# Mutating a nanobody against heptaprenyl diphosphate synthase component 1

The starting design was a 119-residue nanobody (VHH) set against a mostly helical surface of its target, heptaprenyl diphosphate synthase component 1 from Oceanobacillus. All structures and outcomes here were computed, and none was tested experimentally.

Target sequence: MTARLDIYHLKELLREKMRHAYLYKHIEKPILDQAKLILLTEIIDETSLTTSQKESYIITAMLVQVALDTHEKVPATSKVDEDKGRKVAGQLNVLAGDYYSGLYYLLLSEMKEIVLIHKLANAIKEINENKMKLYYNEASTFEDYLNILTNIESLLITSVANYVDNNAYESIYREWILTNCLLREKQNYLQYGNSLLIDAGFHYTDKENKEDVLAIVNEKIGGSLQKLSLFMENYANKETILGQAIQELLKENSTLAEEG

Starting nanobody: DVQLVESGGGLVQAGGSLRLSCAASGFTFSNFAMYWGRQAPGKGREWVSGITGIRGSTAYASSVKGRFTISRDNAKNTLYLQMNNLKPEDTALYYCARENLINEGSFYWGQGTQVTVSS

Predicted structure:
Amino acid sequence: MTARLDIYHLKELLREKMRHAYLYKHIEKPILDQAKLILLTEIIDETSLTTSQKESYIITAMLVQVALDTHEKVPATSKVDEDKGRKVAGQLNVLAGDYYSGLYYLLLSEMKEIVLIHKLANAIKEINENKMKLYYNEASTFEDYLNILTNIESLLITSVANYVDNNAYESIYREWILTNCLLREKQNYLQYGNSLLIDAGFHYTDKENKEDVLAIVNEKIGGSLQKLSLFMENYANKETILGQAIQELLKENSTLAEEG
Amino acid sequence: DVQLVESGGGLVQAGGSLRLSCAASGFTFSNFAMYWGRQAPGKGREWVSGITGIRGSTAYASSVKGRFTISRDNAKNTLYLQMNNLKPEDTALYYCARENLINEGSFYWGQGTQVTVSS
Repeated sequence: MTARLDIYHLKELLREKMRHAYLYKHIEKPILDQAKLILLTEIIDETSLTTSQKESYIITAMLVQVALDTHEKVPATSKVDEDKGRKVAGQLNVLAGDYYSGLYYLLLSEMKEIVLIHKLANAIKEINENKMKLYYNEASTFEDYLNILTNIESLLITSVANYVDNNAYESIYREWILTNCLLREKQNYLQYGNSLLIDAGFHYTDKENKEDVLAIVNEKIGGSLQKLSLFMENYANKETILGQAIQELLKENSTLAEEG
Repeated sequence: DVQLVESGGGLVQAGGSLRLSCAASGFTFSNFAMYWGRQAPGKGREWVSGITGIRGSTAYASSVKGRFTISRDNAKNTLYLQMNNLKPEDTALYYCARENLINEGSFYWGQGTQVTVSS
């Protein structure tokens, strides 16, 4: 087996690449999405690429993910909701010559992965289309909302999986991302008293208080954890970092997994 | 179940040496960076040293650099800390640690092994 990737080294490389952008763009330090990094590392590490190519692919995809997450959290040029809506819609329209804002350009300018960058640009376009569906309330049900959210959160990763022909477990990749997204939104609600997911739950469920919406979210988390648990029964790579992470996630959330 | 069990502590005179061990189980040891921390009486826990799983890259706190050597044996699932030229200020409970994958920034810790350095 070729040398396995060192996720701690990848974190260091990513932080170095992002540090220059922070200093010159005055952008708050973005949080590196560990669940997505773990998943992407698993997908790439299984390939026959060289170590250098594997690192390049992971860094490229994760920098695009950071850029997307940073655009969502930079409302400084937005004024009232109408201006913010128009600004977000303009940024979500990732087309030809407008794919690369200053942040995207800065982060991607030194990458040599032209075909991958093109594939990721197509994924960004699909992500933006799904974000517009949520913005215009085009989801019909809370389950439809969750599916659209899963598309938004997973399309970069699944595009990389397709690009490297390692997509046999795509449904599990999506479930891993959804589970972590739901848990993060629940944590935000419990810690800060607000969550876009909880707000969406009010819209789609006709519940009158956030505790009742949270109960529905807990049910969705439990169902998602049960799907991950069934996957782990047959997953050949239980000893990988993803396999270990799934097992630890299930253990730390065992009450919800049993109820779901 | 992540389990970390430290051993090798004891009483030693200043200038002496000890080798600590940490037996790891419940995870694929070679996939993870491993760490040593310590807690002196009446003080908070401080980072001592770390080593990555795949590359074996090491880092040390300035207070121990040049005196302590972290190493690992991935075949035996064991982390080591060789402590040379021990000083009374190295007296502490020493802990083995692994990063928690789910709660970023938190760690799984062992029970610790006591190191006491007499003057």

Residues are numbered sequentially along each chain, not by an antibody scheme. The binder's CDR3 laid L101 and I102 against the target helix running through Q244 to E252, while binder R98 formed a salt bridge with target E248. CDR1 reached target Y8, E239 and Q244, and CDR2 lay near target R4 and D6.

## Step 1: A33P, I54N and E104P

The A33P, I54N, E104P mutant looked like a predicted improvement on the start, and all three mutations were carried forward. The prolines kept their predecessors' packing, P33 on target Y8 and P104 on target Q34, and may have stiffened their loops. N54 gave up the isoleucine's contact with target R4 and D6, and binder N31 lost its hydrogen bonds to the target. This step alone could not assign credit.

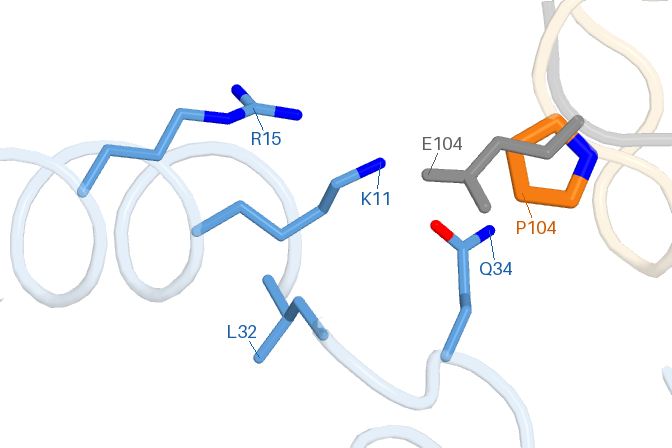
E104P, with the old side chain in gray, the new one in orange, and target K11, R15, L32 and Q34 in blue. Each close-up shows one of several predicted models, with close polar atoms joined by dashes; the text follows the consensus of the predictions, so the two can differ.

## Step 2: N100D, L101K and I102M

It seemed that N100D, L101K and I102M left predicted affinity far below that of the best design so far, which was retained. The mutant could not be placed reliably. Previously, N100 had hydrogen-bonded to target E252, L101 had nestled among target I38, I241, Q244 and A245, and I102 had touched target A245, L249 and E252. An acid near glutamate and a lysine in a largely nonpolar patch were both plausible liabilities.

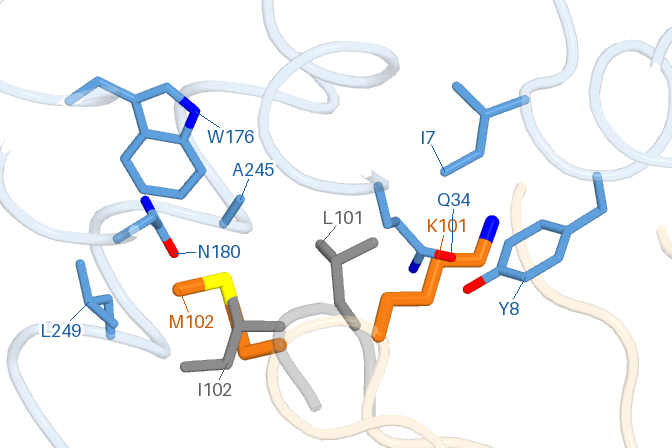
L101K and I102M laid onto the earlier pose, with target Q34, W176, A245 and L249.

## Step 3: I102L and Y108F

After I102L and Y108F, the binder was predicted to hold the target more loosely, so neither was kept. L102 still met target L249 but traded A245 and E252 for W176. F108 lacked the hydroxyl with which tyrosine had hydrogen-bonded to target E248 and E252, and binder N103 also lost its bond to E252. Either mutation could have been responsible.

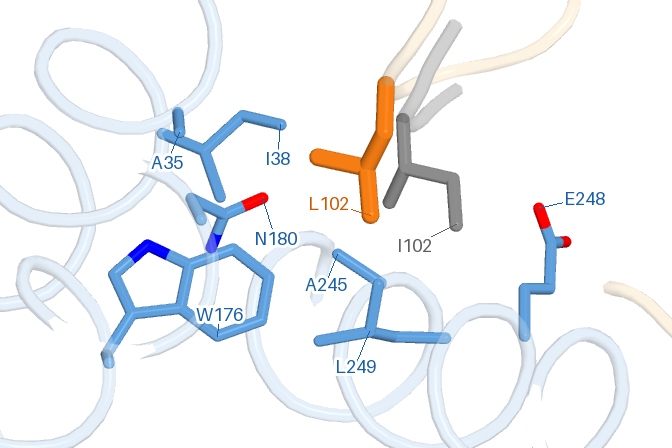
I102L with target W176, A245, E248 and L249.

## Step 4: N31W

The N31W mutant looked like a gain in predicted binding and became the best design so far. The CDR1 asparagine had only grazed the target, whereas tryptophan rested against target R4, E239, T240 and I241. Its broad ring probably covered a surface that the smaller side chain could not.

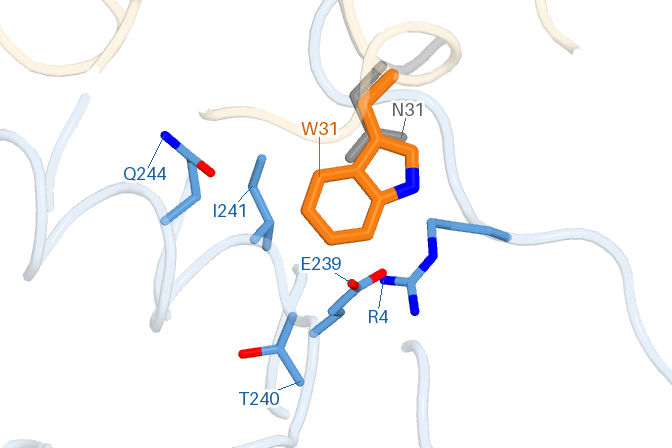
N31W with target R4, E239, T240 and I241.

## Step 5: L101D

L101D appeared to leave computed affinity far lower and was dropped. No dependable binding pose emerged. Leucine had sat against target I38, I241 and A245, where aspartate would presumably have had to shed water with no positive partner to compensate.

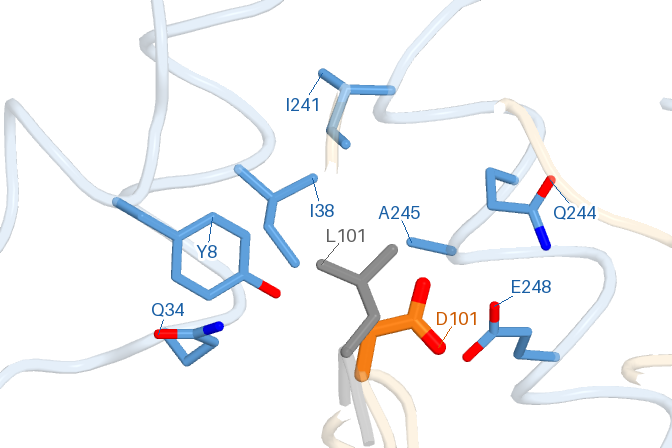
L101D laid onto the earlier pose, with target I38, I241, Q244 and A245.

## Step 6: R98N

After R98N, the modelled hold on the target was far looser, so arginine stayed. The mutant's placement was uncertain. Short, neutral asparagine could not reproduce the salt bridge to target E248, which may have anchored the base of CDR3.

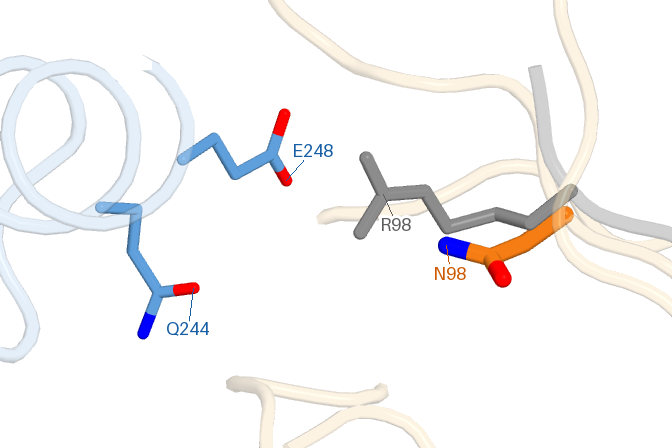
R98N with target Q244 and E248.

## Step 7: R98H

Honestly, the R98H mutant looked like a large step backward in the predictions, and it was discarded. Again no trustworthy pose was found. Histidine, shorter than arginine and mostly uncharged at neutral pH, was probably a poor partner for target E248.

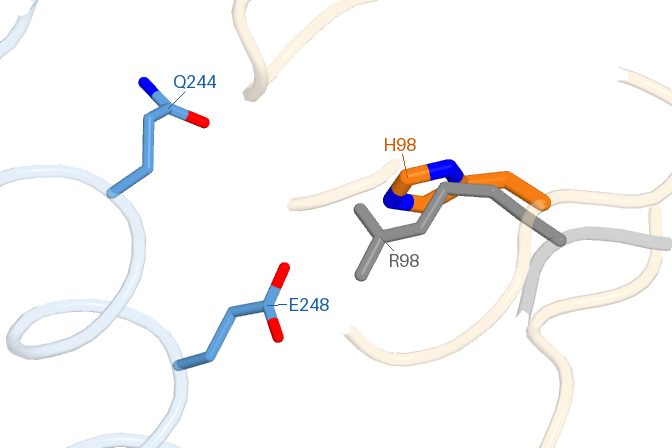
R98H with target Q244 and E248.

## Step 8: W31N and N100D

Together, W31N and N100D seemed to leave predicted affinity far lower, and neither was adopted. N31 hydrogen-bonded to the backbone of target E239 and touched I241, but lost the ring's wider coverage. D100 exchanged the hydrogen bond to target E252 for a backbone bond to Q34, and brought its negative charge near target E248 and E252. Lost packing and repulsion may both have contributed.

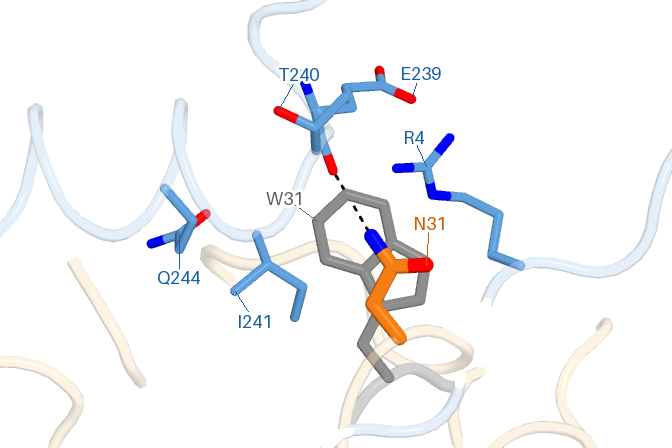
W31N with target R4, E239, T240 and I241.

## Step 9: P104E

After P104E, the binder was expected to hold on more loosely than the best design so far, so proline remained. The restored glutamate replaced packing on target Q34 with salt bridges to target K11 and R15, while binder E99 lost its own bridge to K11. This reversion supported one of the step 1 mutations: proline's packing or rigidity apparently mattered more than the new charge pairs.

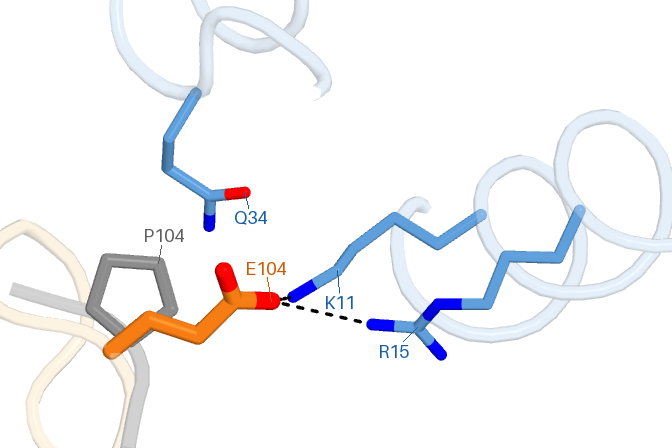
P104E with target K11, R15 and Q34.

## Step 10: L101K and Y108R

The L101K, Y108R mutant looked like a major predicted setback and was set aside. It had no reliable pose. Arginine might in principle have suited target E248 and E252, the tyrosine's hydrogen-bond partners. Given step 5, a charge in leucine's nonpolar site was the likelier problem, though the effects were not separated.

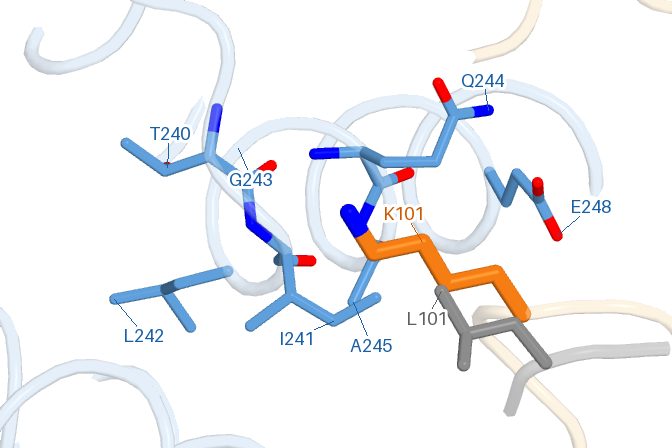
L101K laid onto the earlier pose, with target I241, Q244, A245 and E248.

## Step 11: W31N, P33A and N100L

It seemed that W31N, P33A and N100L left modelled affinity far lower, and none was kept. N31 only brushed the surface that tryptophan had covered. A33 still met target Y8 and added a backbone hydrogen bond, but binder F32 lost its packing there. L100 leaned on target E248 and E252 without asparagine's hydrogen bond. Losing tryptophan probably explained at least part of the drop.

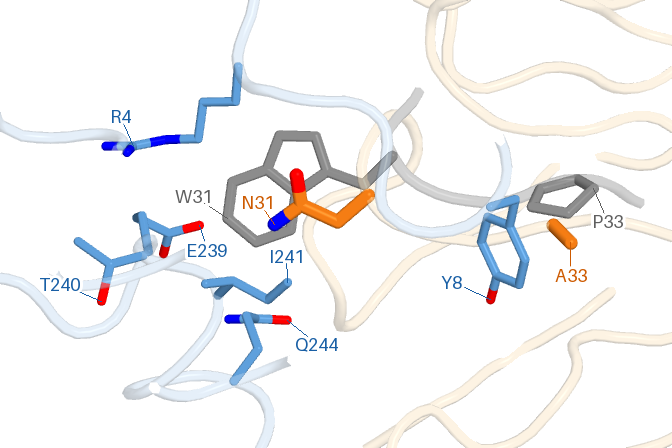
W31N and P33A with target R4, Y8, E239 and I241.

## Step 12: L101G

After L101G, the predicted grip was far weaker, and leucine was retained. The mutant could not be positioned with confidence. Glycine introduced no charge, so the likely costs were the vacated space against target I38, I241 and A245 and a floppier CDR3.

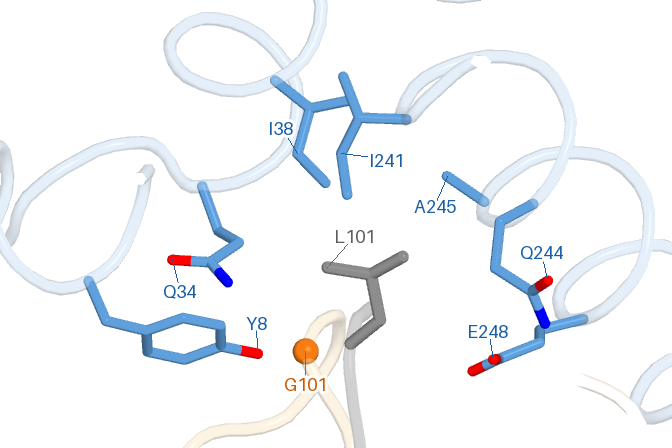
L101G laid onto the earlier pose, with target I38, I241, Q244 and A245.

## Step 13: F29L and N100S

The F29L, N100S mutant looked like a predicted improvement and became the best design so far. Position 29 in CDR1 had no consistent target contact before or after, and S100 gave up the hydrogen bond to target E252. Nearby, binder L101 gained a backbone hydrogen bond to target E248, and binder I102 packed against the same residue. The smaller serine may have let CDR3 settle differently, but neither mutation was tried alone. The gain came even though binder E99 lost its salt bridge to target K11 and binder Y108 its bond to target E252.

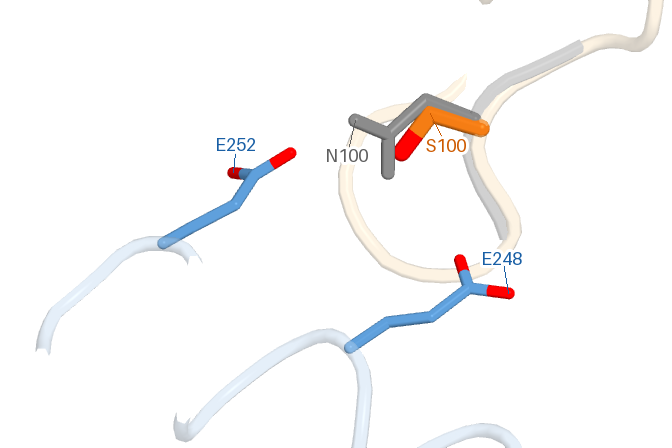
N100S with target E248 and E252.

## Step 14: W31N

On its own, W31N appeared to leave predicted affinity far lower and was rejected. Packing against target R4, E239, T240 and I241 gave way to a glancing contact with Y8. This isolated the value of tryptophan in the updated design.

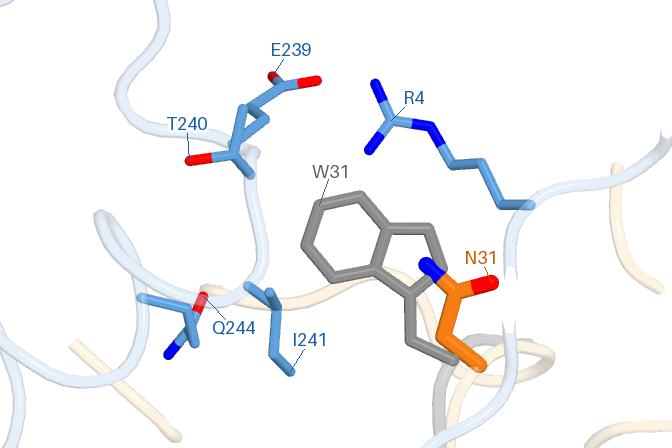
W31N with target R4, E239, I241 and Q244.

## Step 15: W31S

After W31S, the binder was computed to hold on far more loosely, so tryptophan stayed. Serine likewise only skimmed target Y8, and binder G26 lost its backbone hydrogen bond to target Q244. Small polar side chains seemed unable to stand in for the ring.

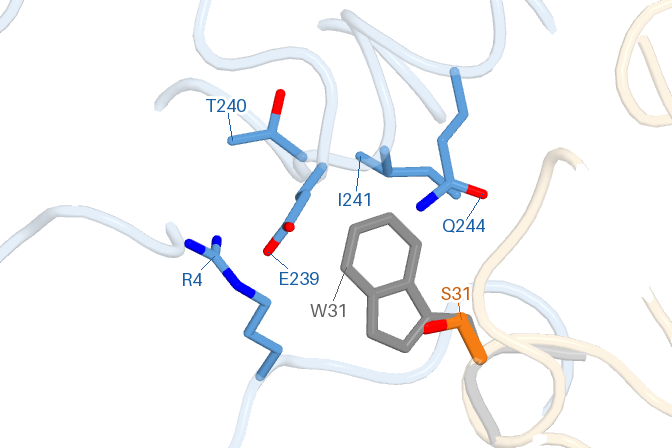
W31S with target R4, E239, T240 and I241.

## Step 16: R98H and L101Y

The R98H, L101Y mutant looked like a large loss in predicted binding and was not carried forward. H98 made no lasting contact in place of the salt bridge to target E248. Y101 preserved leucine's backbone hydrogen bonds and most of its packing, though not with target I38. Since R98H alone had been very costly, this said little about tyrosine.

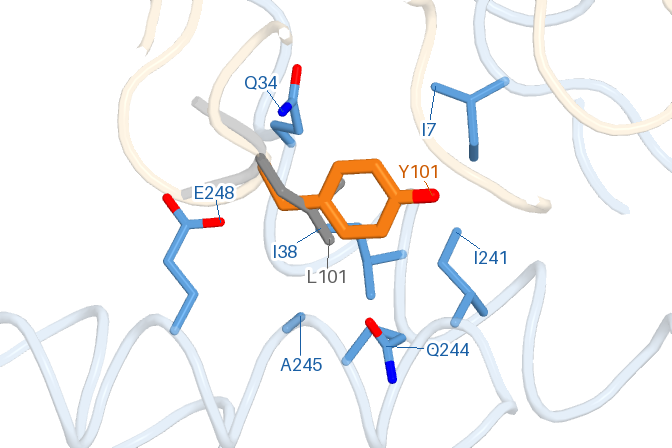
L101Y with target Q34, I38, I241 and A245.

## Step 17: N54H and Y108H

It seemed that N54H and Y108H left predicted affinity about where it was, and the best design so far stood. In CDR2, N54 had by now come to rest on target D6 and bonded to the backbone of R4; H54 kept only the D6 contacts. H108 scarcely reached target E248, which tyrosine had packed against and hydrogen-bonded to, and binder L101 lost its backbone bond there. The contacts did not explain why these losses went unpenalized.

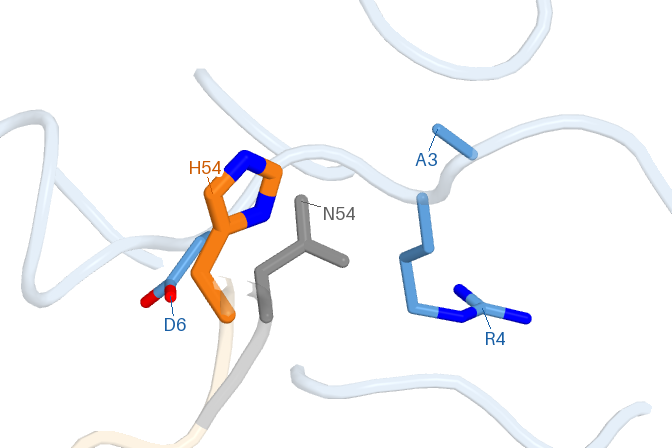
N54H with target A3, R4 and D6.

## The resulting design

The overall best design came from step 13 and carried F29L, N31W, A33P, I54N, N100S and E104P. It was predicted to bind far better than the start, with a confidently modelled interface.

Final nanobody: DVQLVESGGGLVQAGGSLRLSCAASGFTLSWFPMYWGRQAPGKGREWVSGITGNRGSTAYASSVKGRFTISRDNAKNTLYLQMNNLKPEDTALYYCARESLINPGSFYWGQGTQVTVSS

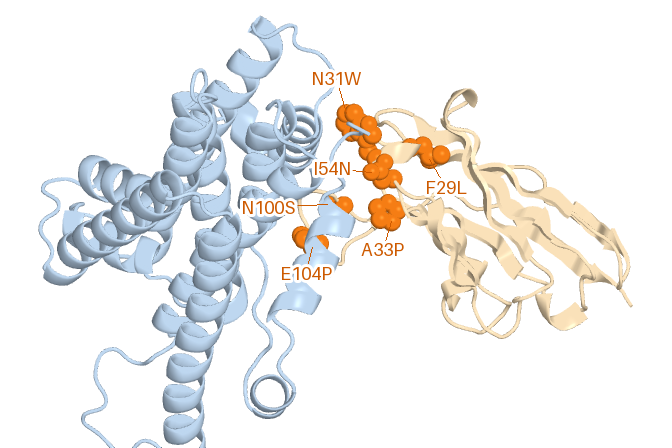
The whole final complex, with the target in pale blue, the binder in pale orange and side chains that differ from the start as orange spheres.

## What this target wants from a binder

The predictions favored three binder anchors: a broad aromatic at 31, where tryptophan covered target R4 and E239 to I241; arginine at 98, paired with target E248; and a hydrophobic side chain at 101, where leucine sat among target I38, I241, Q244 and A245. They also preferred proline to glutamate at binder position 104, beside target Q34.

The binder's L29, P33, S100 and I102 belonged to the favored design but were only varied alongside other mutations. Binder positions 54 and 108 tolerated histidine when changed together.

The predictions argued against small polar residues at 31, asparagine or histidine at 98, and a charge or glycine at 101. Less certainly, they disfavored an acid at 100, close to the target's glutamates. Overall, they rewarded close packing and the R98 salt bridge more consistently than extra polar contacts elsewhere.